# Side-chain changes in a nanobody against the biofilm growth-associated repressor

Target, the biofilm growth-associated repressor: METPAIQETDYNLDAMRGAAYKASSLLKAMGNADRLMLLCQLSQGEHCVSDLEQKVGIGQPTLSQQLGVLREEMLVATRRDGKQIYYRVASAPVLAVLQVLYAQFCAPRPLFNDEAD

Starting nanobody, numbered sequentially rather than by an antibody scheme: QWQLVESGGGLVQAGGSLRLSCTASGRISVLLIAGWYRQTAGNEREWVAYIKANGDTKYADSVKGRFTISRDNAKNTVYLQMNSLKPEDTAVYYCAARALTITPFTLRETPPSWGQGTPVTVSS

Computed backbone of the complex, before any changes:
Amino acid sequence: METPAIQETDYNLDAMRGAAYKASSLLKAMGNADRLMLLCQLSQGEHCVSDLEQKVGIGQPTLSQQLGVLREEMLVATRRDGKQIYYRVASAPVLAVLQVLYAQFCAPRPLFNDEAD
Amino acid sequence: QWQLVESGGGLVQAGGSLRLSCTASGRISVLLIAGWYRQTAGNEREWVAYIKANGDTKYADSVKGRFTISRDNAKNTVYLQMNSLKPEDTAVYYCAARALTITPFTLRETPPSWGQGTPVTVSS
Repeated sequence: METPAIQETDYNLDAMRGAAYKASSLLKAMGNADRLMLLCQLSQGEHCVSDLEQKVGIGQPTLSQQLGVLREEMLVATRRDGKQIYYRVASAPVLAVLQVLYAQFCAPRPLFNDEAD
Repeated sequence: QWQLVESGGGLVQAGGSLRLSCTASGRISVLLIAGWYRQTAGNEREWVAYIKANGDTKYADSVKGRFTISRDNAKNTVYLQMNSLKPEDTAVYYCAARALTITPFTLRETPPSWGQGTPVTVSS
């Protein structure tokens, strides 16, 4: 009963409830302006803490607290390089949500210089 | 990589209408901004209109009220409905866009890309 038997009628409410809890947890972790800014910056690539502070403008101790939330929720991961700790996005669902938010709320770079934008 | 392909150009009498289409294909997630430009011989490309992913539009003064830009996100296609055409609208029309690409752990805007152009001729 593996291939043709997967139909809408086989839907399991417990599986749907479990998926809703996972999605809600992700949305709660993203649902903070500081954490969204951090995730947007990290979506560009890996950054150490001092780079994030400079580029995002979030100072200590708030920066460490917000990065901690993201790491505990497994939305970001870290690696060490000497005395520096680098953060990166570690959740594909986060990037999918960010794409939608980016397209809706962020002004894209202009096509060329000649539109009056 | 990705590309833009225009269609819908042709010959039309003054006062008539044409609808241009621009379809994106390739490895992109969404068109962030797309627009139309036009070019006559010996001149620089002139901006006509743009549309953003959030639906915001803007038009050059010369086409306001006559041209309408729209998009179909499911098809990654942008349209230019051109009504009340005048001989001075005669040009090669180019689509341009920036897109958003997504990889497992990054999100990036692309550089702008151009289509090949579709000629429009409005006879008097």

Every structure and binding outcome described here is computed, not measured.

## 1. Y50D

Y50D is predicted to make little difference to binding. In CDR2, binder Y50 lies against target E115, whereas aspartate finds no stable partner, and binder W47 also loses E115. Packing at this glutamate therefore seems dispensable. The starting sequence remains the working design.

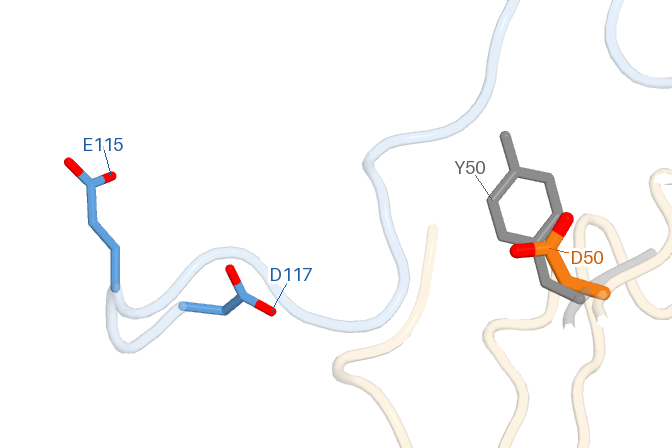
Y50D near target E115 and D117, with the old side chain gray, the new one orange and target residues blue. Each close-up shows one of several predicted models, with close polar atoms joined by dashes; a bond that most other predictions lack is treated as absent in the text.

## 2. Y50N+F105W

Swapping in Y50N+F105W is expected to leave an equally good binder. Binder N50 replaces ring packing with a hydrogen bond to target E115. In CDR3, W105 covers target V89, A90 and S91, as phenylalanine does, and also reaches A92. The wider coverage brings no evident benefit in this pairing, and neither change is kept.

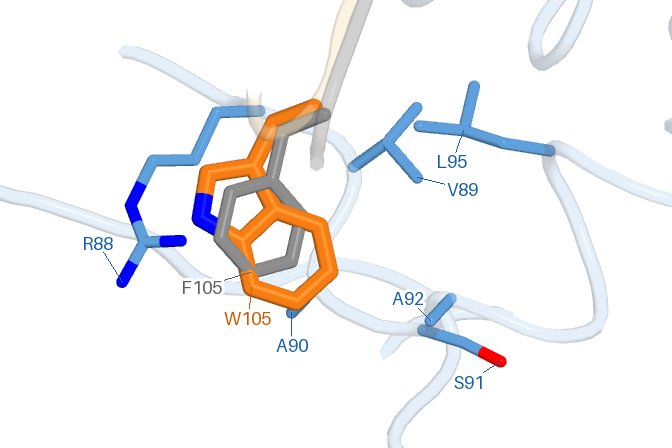
F105W beside target V89, A90, S91 and A92.

## 3. V30T

Per the model, V30T probably leaves recognition of the target intact. Valine and threonine have similar shapes, and at this CDR1 position both rest against target Q99. The added hydroxyl gains no hydrogen bond to the target, and the working design retains V30.

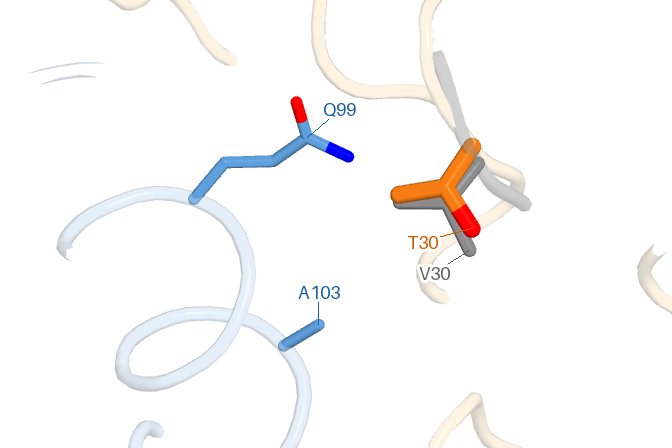
V30T with target Q99 and A103.

## 4. R98F+T106W

In silico, R98F+T106W should sharply lower affinity. In CDR3, binder R98 hydrogen-bonds to the backbone of target R109 and P110, although its charge sits close to that of R109. Binder T106 only grazes target S43 and L95.

The variant cannot be placed reliably on the target, so its contacts are unknown. Either aromatic ring might be hard to accommodate, but their effects cannot be separated. Both changes are dropped.

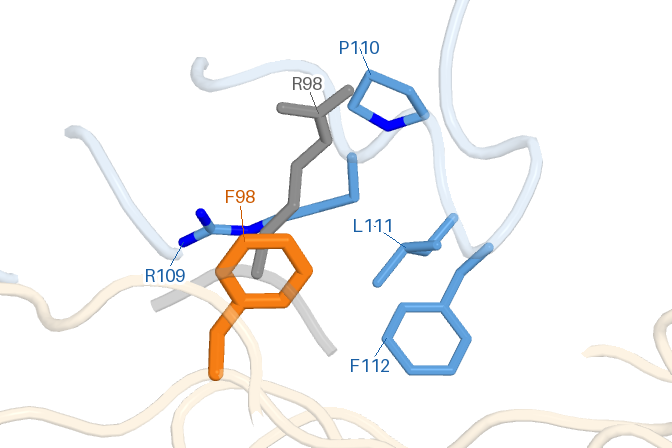
R98F alongside target R109, P110, L111 and F112.

## 5. Y50K+T106Q

For Y50K+T106Q, the predicted outcome is essentially unchanged affinity. Binder K50 exchanges packing on target E115 for salt bridges to D114 and D117, while binder Q106 settles against target Q44 and G45. The charges are complementary, but the cost of removing water from them may offset their attraction. The working design stays as it is.

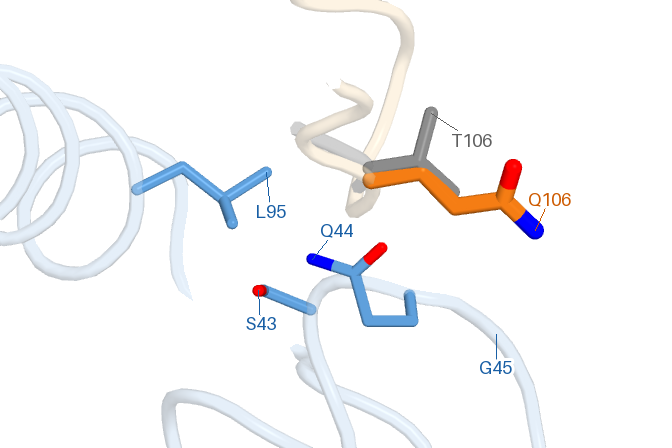
T106Q near target S43, Q44, G45 and L95.

## 6. A96V+L107T

With A96V+L107T in CDR3, the modelled binder appears to underperform the working design. Binder position 96 shifts its packing from target F112 to L111. Binder T107 preserves the backbone hydrogen bond to target S43 and the contact with Q99, but no longer reaches target L98. Losing that hydrophobic contact is a plausible cause, though A96V may contribute. Neither change is retained.

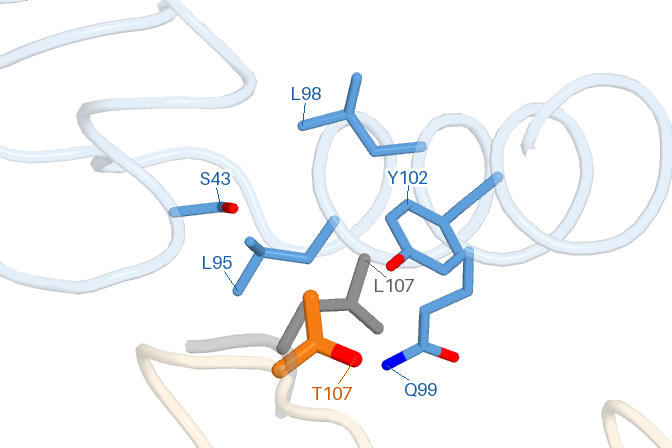
L107T among target S43, L95, L98, Q99 and Y102.

## 7. V30L+R98L

V30L+R98L is a probable improvement in predicted binding. Binder L30 keeps valine's contact with target Q99. Binder L98 gives up arginine's hydrogen bonds to the target backbone and packs against target R109 and L111. Nearby contacts rearrange: binder L32 gains target P108, binder I33 moves from target L111 to F112, and framework Y37 hydrogen-bonds to the backbone of target L111.

Leucine may relieve repulsion from target R109 while supplying a suitable nonpolar surface. Phenylalanine also removes the charge in design 4, so shape or the accompanying changes must matter too. Neither change is tested alone, and both enter the working design.

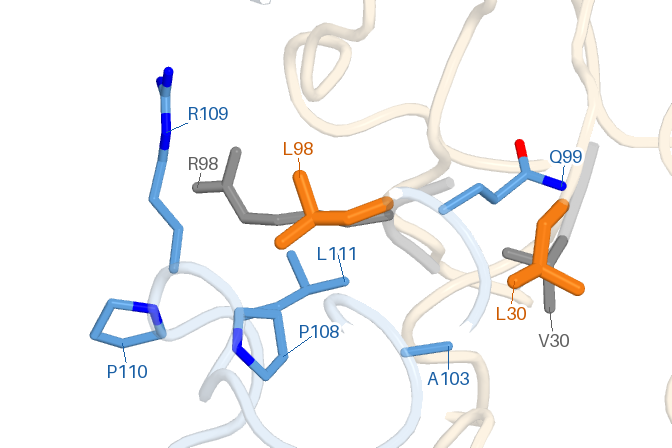
V30L+R98L with target Q99, A103 and P108 through L111.

## 8. I102N

Introducing I102N is predicted to leave a much weaker binder. In CDR3, I102 rests on L95 of a target helix, and with asparagine there the complex has no dependable arrangement. Because the residues are similar in size, this single change suggests that nonpolar packing on target L95 is important. The working design keeps I102.

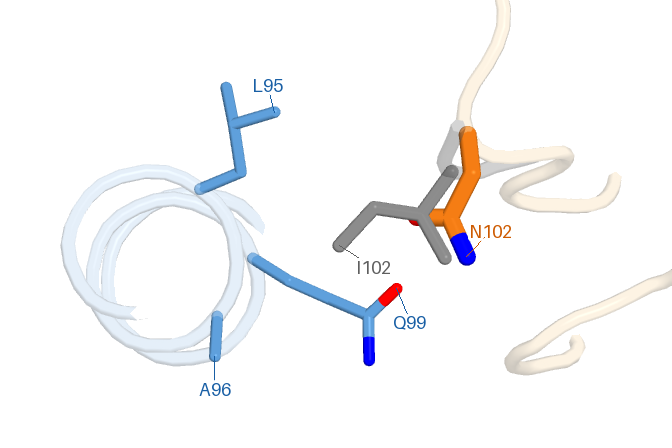
I102N, superimposed on the earlier design's pose, near target L95, A96 and Q99.

## 9. N54D+R108L

According to the model, N54D+R108L probably impairs recognition severely. Binder N54 in CDR2 touches target Q104, and binder R108 in CDR3 lies against target Q44 and hydrogen-bonds to its backbone. No trustworthy placement emerges for the variant. A leucine side chain cannot supply that hydrogen bond, and aspartate adds a charge that may go unpaired, so either could be responsible. Both are discarded.

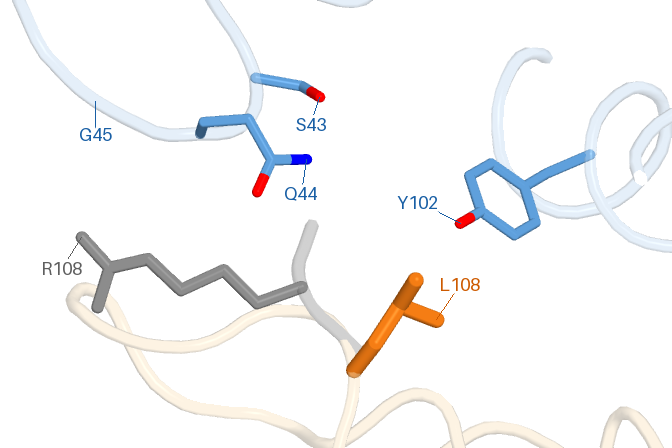
R108L, overlaid on the earlier design's pose, with target S43, Q44, G45 and Y102.

## 10. I102L+L107F

By computation, I102L+L107F should greatly reduce affinity. Binder I102 and L107 together cover target L95, L98 and Q99, and the L107 backbone hydrogen-bonds to target S43 and Q44. Although both replacements are hydrophobic, the variant's position on the target is unresolved. This patch seems to need particular shapes as well as nonpolar surface, and the original residues stay.

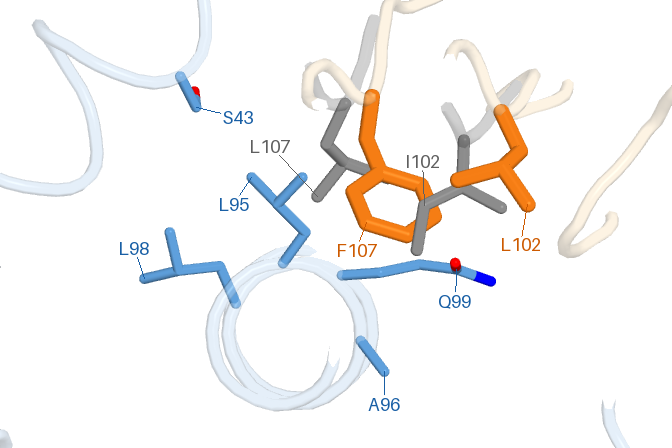
I102L+L107F beside target S43, L95, A96, L98 and Q99.

## 11. L107I

The predicted outcome for L107I is a large loss of affinity. Binder I107 retains the backbone hydrogen bonds to target S43 and Q44 and the packing on target L98 and Q99, and adds packing on S43 and L95. Farther away, binder K58 loses its salt bridge to target D114.

The local contacts do not explain so large a loss. Isoleucine branches closer to the backbone than leucine, as does threonine in design 6, and may strain the loop. The working design keeps L107.

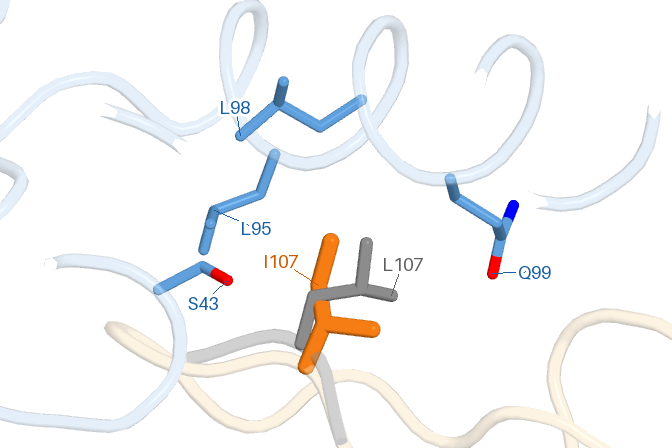
L107I against target S43, L95, L98 and Q99.

## 12. D56E+P111E

With D56E+P111E in place, the binder is predicted to outbind the working design. Position 56 in CDR2 has no persistent target contact with either residue. In CDR3, P111 likewise has none, while E111 just brushes target R109. Binder L32 loses its contact with target A103.

These contacts explain little. Attraction to target R109 or a more flexible loop without proline could help, but an effect of D56E cannot be excluded. Both changes are carried forward.

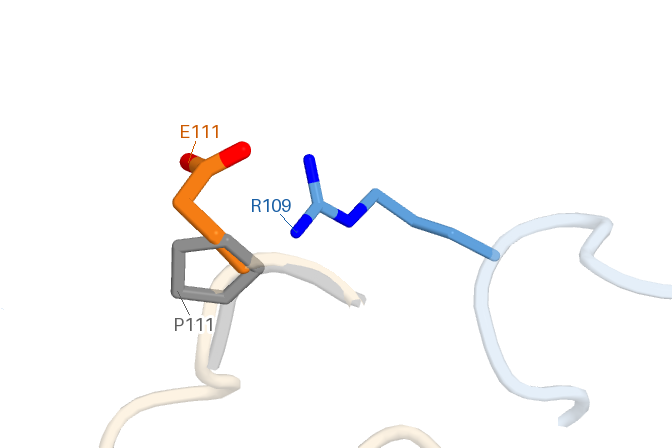
P111E near target R109.

## 13. S29K+L107V

S29K+L107V is a probable major impairment in modelled binding. Binder S29 in CDR1 hydrogen-bonds to target Q99, which binder L107 also contacts. The variant yields no credible bound structure. Valine is short and branches near the backbone, consistent with the earlier losses involving position 107, but the long, charged lysine may also fit poorly. Neither change is adopted.

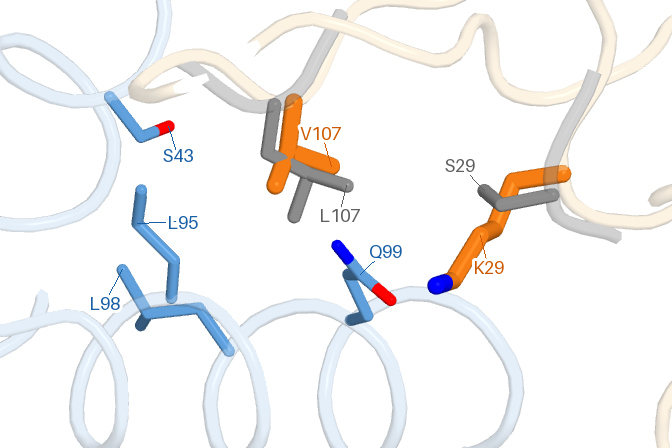
S29K+L107V with target S43, L95, L98 and Q99.

## 14. N54Y+A96W

Swapping in N54Y+A96W is expected to leave a far weaker binder. Binder Y54 extends beyond target Q104 to V100 and A103. Binder W96 contacts target P110 and L111, whereas alanine contacts L111 and F112. Binder I33 and Y50 also lose target F112, and Y50 loses its hydrogen bond to target D114.

Tryptophan may push the target's C-terminal segment out of place, outweighing the added packing, although its effect is not isolated. The working design is unchanged.

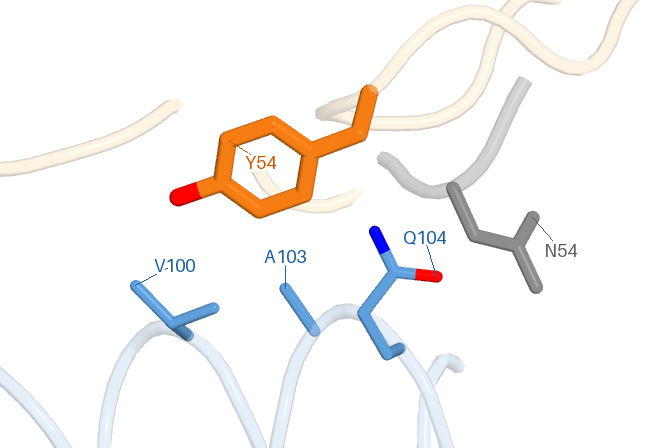
N54Y beside target V100, A103 and Q104.

## 15. F105N

Per the model, F105N probably enhances recognition of the target. In the working design, binder F105 now only skims target L42, S43, V89 and L95. Asparagine instead hydrogen-bonds to the backbone of target V89. A small amide with a defined partner seems to suit this site better than a loosely seated ring, consistent with the lack of gain when tryptophan appears in design 2. The change is kept.

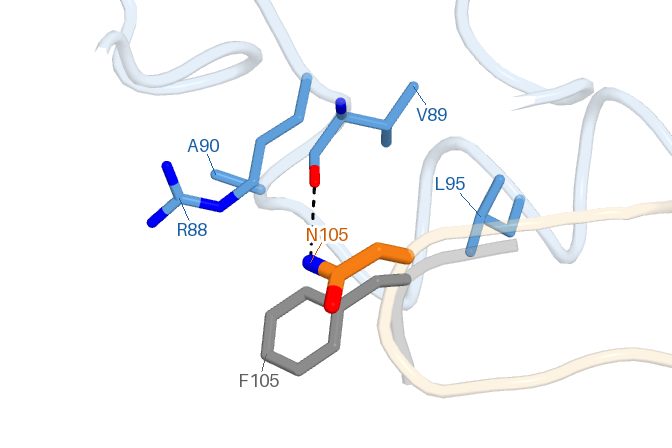
F105N with target R88, V89, A90 and L95.

## Final design and target preferences

The best design is design 15, which carries V30L+D56E+R98L+F105N+P111E. It is predicted to bind far better than the starting nanobody, and its interface is modelled with confidence.

Final sequence: QWQLVESGGGLVQAGGSLRLSCTASGRISLLLIAGWYRQTAGNEREWVAYIKANGETKYADSVKGRFTISRDNAKNTVYLQMNSLKPEDTAVYYCAALALTITPNTLRETEPSWGQGTPVTVSS

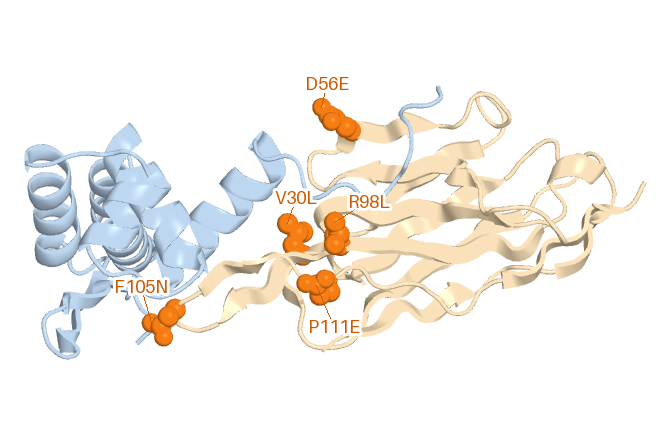
The final complex, with the target pale blue, the binder pale orange and side chains that differ from the start as orange spheres.

Along the target helix bearing L95, L98, Q99 and Y102, the predictions favor closely fitted aliphatic side chains. Single changes support binder I102 and L107 most directly, and binder L30, L32 and L100 extend the packing. Hydrogen bonds surround this patch, from binder S29 to target Q99, binder N105 to the target V89 backbone, and binder R108 to the target Q44 backbone.

At the target's C-terminal loop, the favored designs place nonpolar and acidic residues around target R109. In the final model, binder L98 packs against it and binder E109 and E111 form salt bridges to it. Binder I33, Y37 and Y50 hold target F112, the small binder A96 meets target L111, and binder K58 pairs with target D114. Binder position 50 tolerates varied chemistry, at least in the starting background.

The predictions argue against asparagine at binder position 102 and against replacing L107, even with its isomer. Designs with aromatic bulk at binder positions 54, 96, 98 or 106, or without S29 or R108, also fare poorly, though that evidence comes only from paired changes. Overall, they favor matching local shape and charge over simply enlarging the contact area.